Tuning a minibinder against a bacterial phosphoesterase

The edge of a beta strand poses a double chemical problem: its backbone needs hydrogen-bond partners in the proper register, while its side chains need neighbours of suitable size and charge. This site on a bacterial phosphoesterase presents such strands, with greasy, acidic and basic residues close together. All structures and binding changes described here come from a computational model assessing predicted interfaces, and none is measured.

Target sequence: MKIGLLSDTHGYIDPKIFKYFEQVDEIWHAGDIGTMEVLEELQKFKPTIAVWGNIDGGKLRQECKEGEIFEREGVRVLITHIAGKPPKYNKKVLSYVKQYQPKLLVCGHSHILKVMPDKQNNLLFMNPGAAGKHGFHKVKTLLRFDLEAGEIKNLEVVELGPRAKA

Starting minibinder, 77 residues: MMILEEKDGLLVFTRLDKNGNVLAEVQFDPGQTFKVILEESGTEHDTPAKKDLNGELVAKETIEMFYKAYREYLANN

Computed backbone of the complex, before any changes:
């Protein structure tokens, strides 16, 4: 199962997202979606799991949860917009990590792409960075990877290009 | 700029802009692989890959080649 992971679109969809996610089976959005239009475009393109972020309000909070816990191909996943710094997550996220013992923890918010093993909590931490034009960082990024037989494989870091200045 | 270094038994790949700000960081076990795909882009101030076409392409291939060579080193030692 191939996953396309993005975050922090802030109301903008780079058209190249559809190029890089054409072969994915499911899209995950780690929050700060920005507009219903972004969510709807992703949902029309592929099956989509999305959580809301700190900038999302109104209908986006009605359509999405703050966090999701689910399983794909034997991998238990926790996705939430704000997690803190691995292995020292915020209190709420650390509670969920201890309770559910996810193998994959996905977040956004920082706008900086980061993938690292968290051996203390026995999980892989992922932040896809920001895919939108808005924010402090100069580059738009995505992640792609495979979930297979309880394993996370074939990580791909995609850099889409510069972001507009805030 | 791309930096590959070892820290605490992991390989740490870091993508930096020209000012030294971190754009991406991937920490992985030496036996694993991952790919970095750079869409052609950037302004003149942030286009080392475009102005140094061989540099950007070489950097990607160089990282993949270094990772390959490191994996072979581990297999032989």
């Amino acid at each position: 199962m191939k996953i396309g992971l993005l975050s922090d679109t802030h109301g903008y969809i780079d058209p190249k997202i559809f190029k890089y996610f054409e072969q994915v089976d499911e899209i995950w959005h780690a929050g700060d979606i920005g507009t219903m239009e972004v969510l709807e475009e992703l949902q029309k393109f592929k099956p989509t799991i999305a959580v809301w972020g700190n900038i999302d309000g109104g209908k986006l909070r009605q359509e999405c949860k703050e966090g999701e816990i689910f399983e794909r191909e034997g991998v238990r996943v926790l996705i939430t917009h704000i997690a803190g710094k691995p292995p020292k997550y915020n209190k709420k996220v650390l509670s969920y990590v201890k309770q559910y013992q996810p193998k994959l923890l996905v977040c956004g918010h920082s706008h900086i792409l980061k993938v690292m093993p968290d051996k203390q909590n026995n999980l892989l931490f992922m932040n896809p960075g920001a895919a939108g034009k808005h924010g402090f960082h100069k580059v738009k990024t995505l992640l792609r990877f495979d979930l297979e037989a309880g394993e996370i494989k074939n990580l791909e870091v995609v850099e889409l290009g510069p972001r507009a200045k805030a | 700029m791309m930096i590959l270094e070892e820290k605490d038994g992991l390989l740490v790949f870091t993508r930096l802009d020209k000012n030294g700000n971190v754009l991406a960081e991937v920490q992985f076990d030496p036996g694993q692989t991952f790919k970095v795909i750079l869409e052609e882009s950037g302004t003149e101030h942030d286009t080392p890959a475009k102005k140094d076409l061989n540099g950007e392409l070489v950097a990607k291939e160089t990282i993949e080649m270094f990772y390959k060579a490191y994996r072979e080193y581990l297999a032989n030692n």

The binder's third strand pairs, through Glu25 and Gln27, with the backbone of target Leu113 and Val115. Its fourth strand pairs, through Lys35 and Ile37, with target Leu155, Val157 and Glu159. Each mutant is built on and compared with the reference, the best design so far, and every substitution is in the binder.

With Q27I and E39I, the binder is predicted to hold the target less avidly. In the reference, binder Gln27 rests against target Met116, while binder Glu39 forms salt bridges with target Lys16 and Lys19 and a hydrogen bond with Tyr20. An isoleucine side chain cannot make those polar bonds, a plausible cost, but the mutant cannot be placed reliably and neither substitution is tested alone.

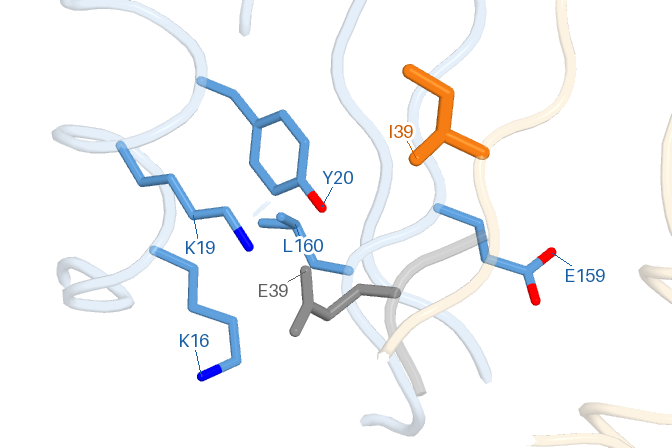
E39I, overlaid on the earlier design's pose, near target Lys16, Lys19 and Tyr20, with the old side chain gray, the new one orange and target residues blue. Dashes in these pictures mark polar contacts in a single prediction; some don't hold up in repeat predictions, and the text doesn't count them.

For V26W, the computed verdict is detrimental. Binder Val26 sits against target Val115, in the middle of the paired stretch of the third strand. Tryptophan may be too bulky there, although the model finds no dependable arrangement in which to check this.

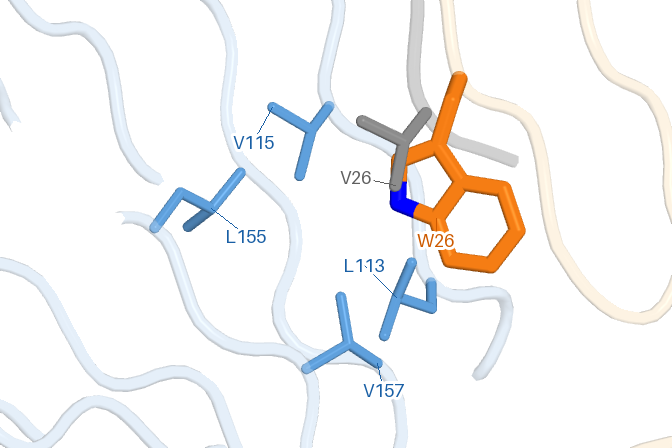
V26W among target Leu113, Val115, Leu155 and Val157.

The binder with F34I and T43M is a weaker predicted hit than the reference. Binder Phe34 lies against target Leu155 and Val157, whereas binder Thr43, on the fifth strand, has no lasting target contact. Isoleucine, branched close to the backbone, may fit that hydrophobic patch poorly, but the mutant's placement is uncertain and T43M could contribute.

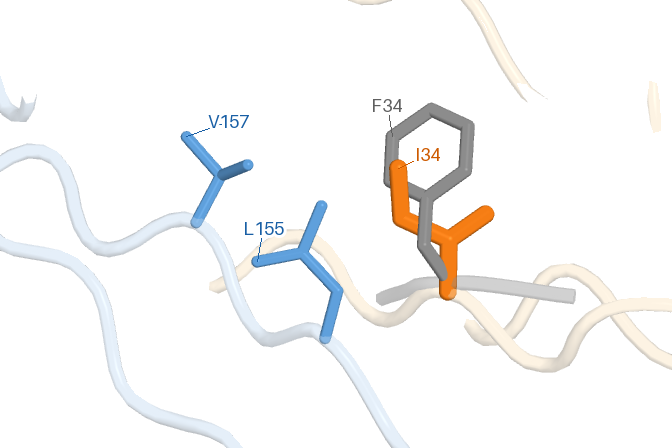
F34I beside target Leu155 and Val157.

For the D29E and L53E mutant, predicted affinity rises sharply. Binder Glu29 keeps the loop's salt bridge to target Lys119, using a longer side chain, and position 53 has no stable target contact before or after. Elsewhere, binder Asn21 meets target Lys138, and binder Glu56 approaches the like-charged target Glu156. These contacts do not readily explain so large a gain, or show which substitution earns it. Both carry forward in the new reference.

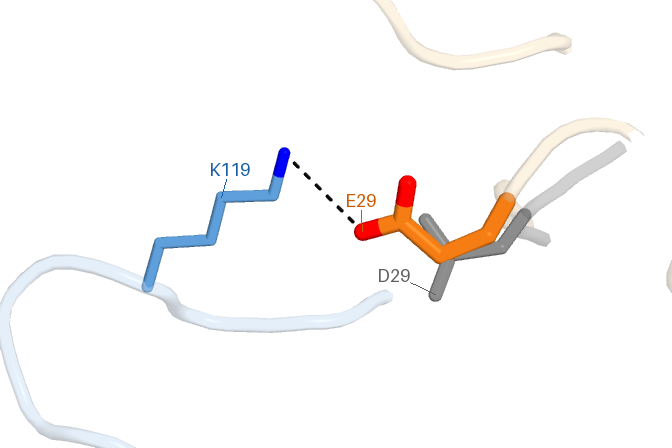
D29E beside target Lys119.

In the R15S and S41D mutant, modelled recognition of the target is far poorer. Binder Arg15, on the second strand, forms a salt bridge with target Glu159 that serine cannot replace. Loop position 41 also gives up a faint contact with target Lys16, and binder Glu56 loses a salt bridge to target Arg144. The missing charge pairs are a likely cause.

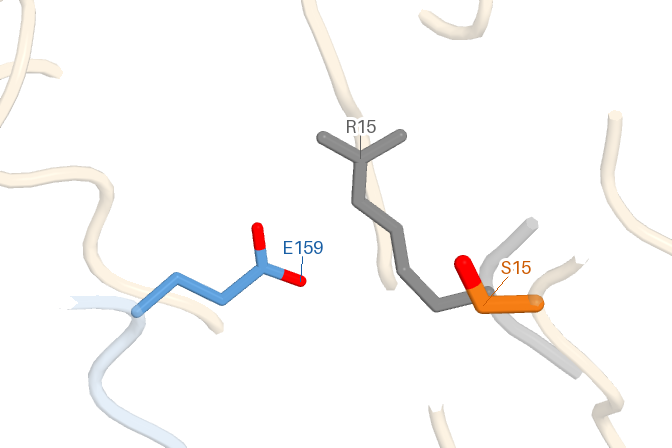
R15S beside target Glu159.

When binding is computed for F34L, the result is a large gain over the reference. Binder Leu34 keeps its contact with target Leu155 but leaves Val157. Binder Leu23 gains a backbone hydrogen bond with target Leu113, and binder Glu29 and Glu40 settle against target Pro117 and Gly161, respectively. Some contacts lapse, including the salt bridge from binder Glu25 to target Lys114. The smaller leucine may let the strands seat better, and this mutant becomes the reference.

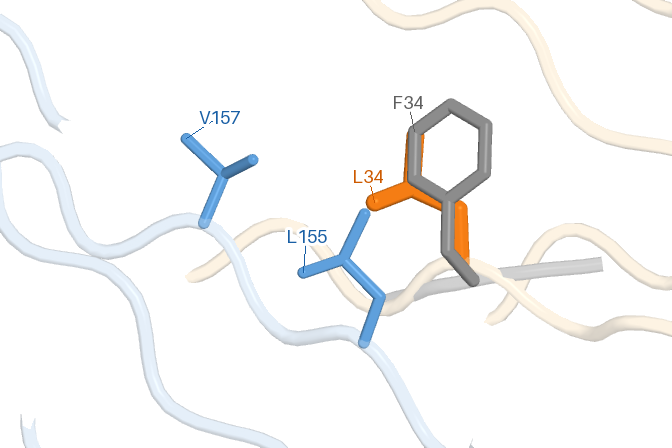
F34L beside target Leu155 and Val157.

With R15W and E29L, the binder is expected to bind far less avidly. Binder Trp15 still touches target Glu159 but cannot pair with its charge, while binder Leu29 retains the contact with target Pro117. The backbone bond from binder Leu23 disappears. Removing Arg15 again accompanies a large loss, which suggests that its charge matters, though again another substitution is present.

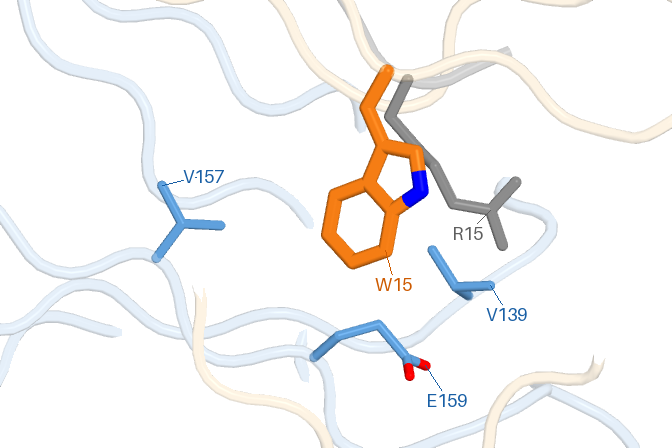
R15W near target Val139, Val157 and Glu159.

For Q27M with T33M, the computed verdict is strongly detrimental. Binder Met27 preserves glutamine's backbone bond to target Val115 and its contact with Met116. Binder Met33, like the threonine before it, only grazes target Asn154 and Leu155. Binder Glu29 leaves target Pro117, but binder Glu25 regains target Lys114, so the contacts leave the size of the loss unexplained.

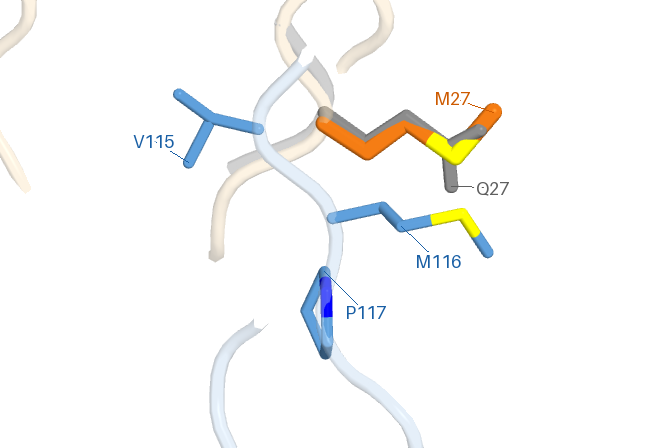
Q27M near target Val115, Met116 and Pro117.

The binder with H45F is a weaker predicted hit than the reference. Neither side chain at this fifth-strand position engages the target consistently. Although binder Lys35 gains a salt bridge to target Glu156, binder Leu23 loses its backbone bond and binder Glu39 its salt bridge to target Lys16, suggesting an indirect shift in seating.

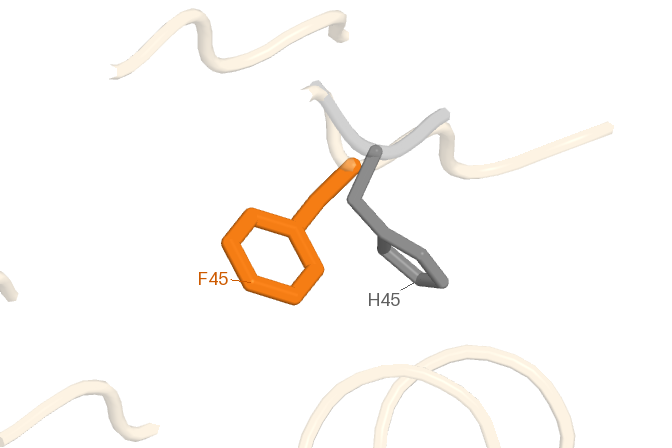
H45F, with no target residue near enough to draw.

For the L10E and D17L mutant, predicted affinity falls steeply. Binder position 10, on the second strand, trades a nonpolar contact with target Pro117 for a salt bridge to Lys119. Loop position 17 goes from brushing target His137 to resting on Val139. Other packing appears, but binder Glu39 loses its salt bridge to target Lys16 and binder Glu40 leaves target Gly161. The new contacts apparently fail to repay the old ones.

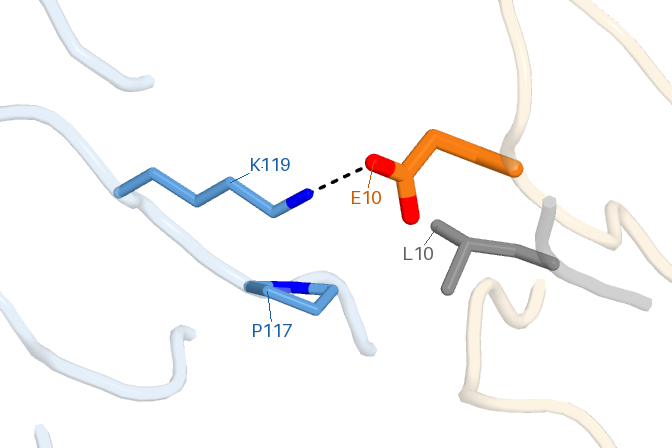
L10E beside target Pro117 and Lys119.

In the E29D and I37R mutant, modelled recognition is much poorer. Binder Asp29 pairs with target Lys119 instead of touching Pro117. Binder Arg37 keeps the backbone bonds and gains a salt bridge to target Glu156, but it loses isoleucine's contact with target Tyr20 and brings a positive charge near target Arg144. Repulsion and lost packing may outweigh the new pairs, though the shorter residue at 29 may also cost something.

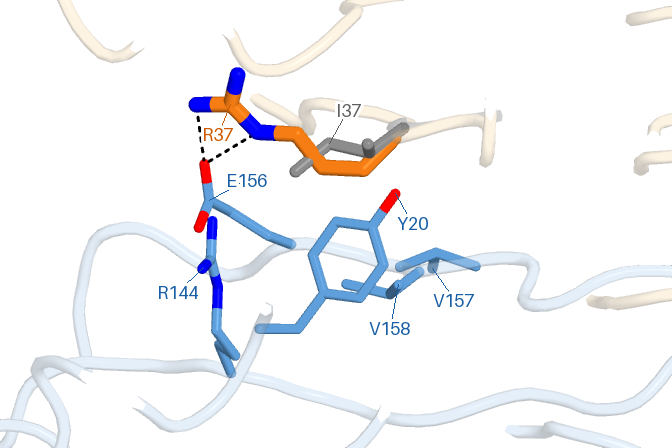
I37R among target Tyr20, Arg144, Glu156 and Val158.

When binding is computed for L34M with E40R, the result is a large loss. Binder Met34 touches target Leu155 as leucine does, but binder Arg40 abandons the loop's contacts with target Gly161 and Pro162. Neighbouring Glu39 loses its salt bridge to target Lys16, and binder Leu23 its backbone bond. A displaced loop or a poorer fit of methionine could each be responsible.

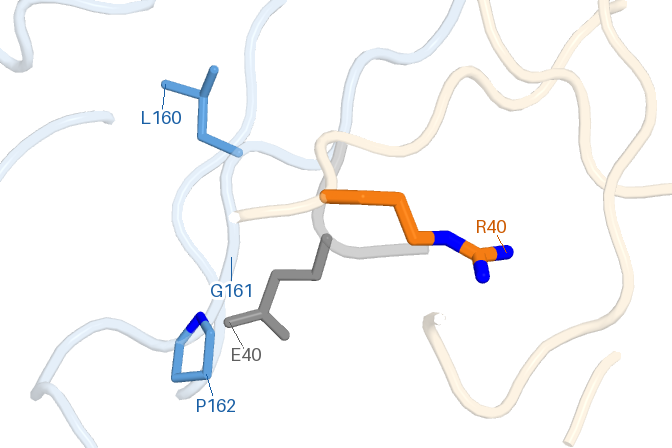
E40R near target Leu160, Gly161 and Pro162.

With F28L, the binder is predicted to bind about as before. Position 28 lies on the third strand, yet neither residue there holds a target contact, which may explain the tolerance. Binder Thr33 gains a backbone bond to target Leu155 without evident benefit, and the reference stays unchanged.

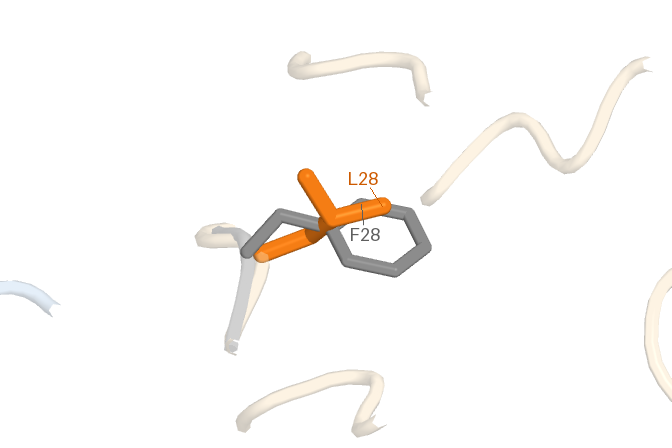
F28L, with no target residue near enough to draw.

For T33M with L38S, the computed verdict is strongly detrimental. On the fourth strand, binder Leu38 leans on target Glu159, while binder Thr33 only skims the target. Small, polar serine probably gives up that packing, but the mutant has no trustworthy modelled placement. T33M also appears in an earlier large loss, so L38S cannot take the blame alone.

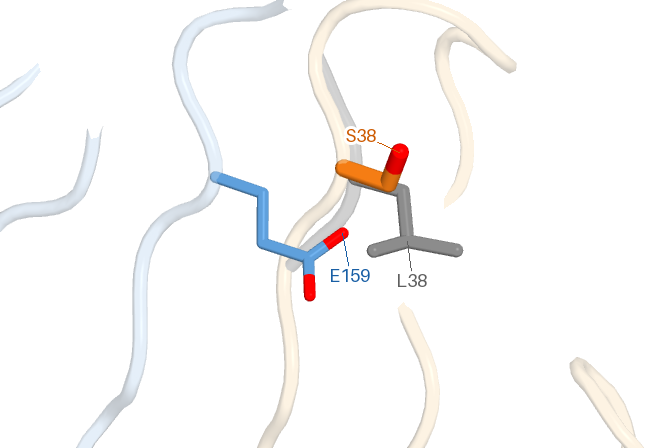
L38S beside target Glu159.

The binder with T33E is a much weaker predicted hit than the reference. Its light touch on target Asn154 and Leu155 shrinks to Leu155 alone. Binder Glu56 gains contacts with target Tyr20 and Arg144, while binder Leu23, Glu29 and Glu39 each lose an interaction. Threonine favors strand geometry, so it may serve to shape the fourth strand, an inference that also fits the T33M mutants.

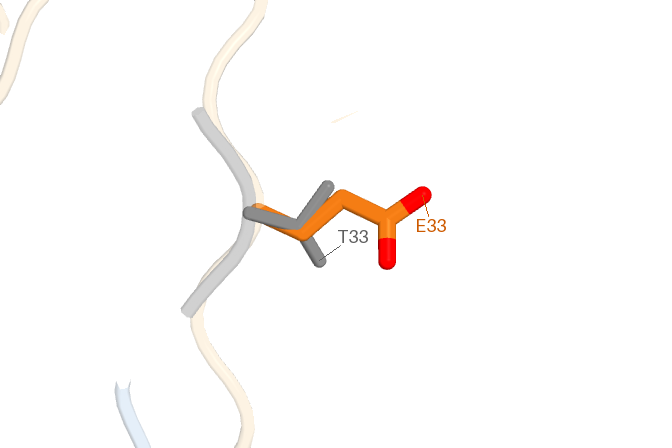
T33E, with no target residue near enough to draw.

For the T47I mutant, predicted affinity falls. Neither threonine nor isoleucine at this fifth-strand position makes a persistent contact with the target, so the interface offers no explanation.

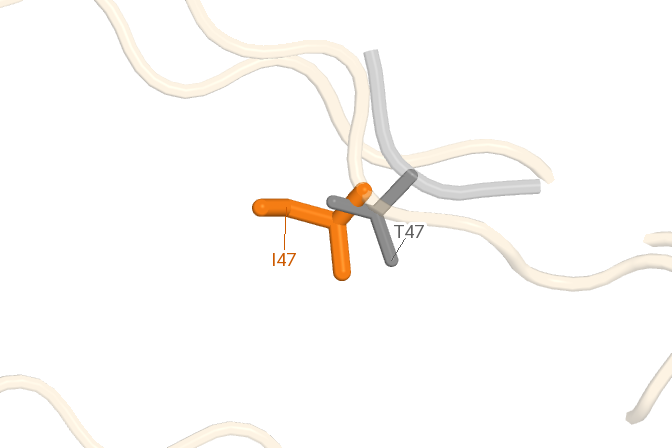
T47I, with no target residue near enough to draw.

The best design overall carries D29E, F34L and L53E. It is predicted to bind far better than the starting design, and its interface is modelled with confidence.

Its sequence: MMILEEKDGLLVFTRLDKNGNVLAEVQFEPGQTLKVILEESGTEHDTPAKKDENGELVAKETIEMFYKAYREYLANN

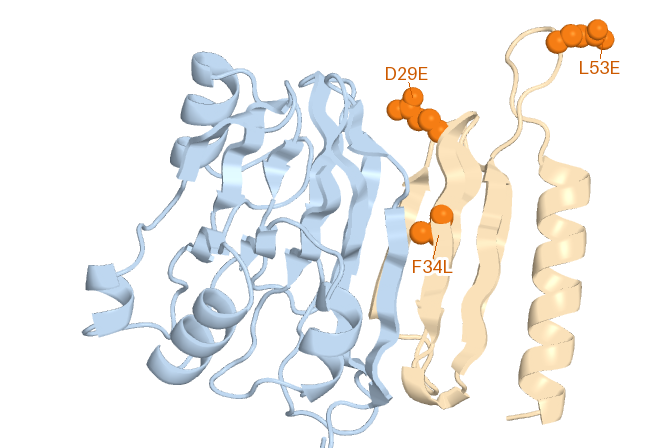
The whole final complex, with the target pale blue, the binder pale orange and the side chains that differ from the start as orange spheres.

Against this target, the predictions favor a binder that pairs with both strand edges: binder positions 23, 25 and 27 with target Leu113 and Val115, and positions 35, 37 and 39 with target Leu155, Val157 and Glu159. They favor moderately sized aliphatic side chains along those pairings, most clearly leucine over phenylalanine at binder position 34 and valine over tryptophan at 26. Binder Leu10, Ile37 and Leu38 fit the same pattern, though the evidence comes from paired substitutions.

With that same caveat, the predictions favor binder Arg15 opposite target Glu159, binder Glu39 facing target Lys16, Lys19 and Tyr20, and glutamates at binder loop positions 29, 40 and 53. They argue against removing the charges at 15 and 39, or trading nonpolar packing for new charges at 10 and 37. They also favor keeping binder Thr33, His45 and Thr47, where the substitutions tried lower predicted binding despite little or no direct contact with the target.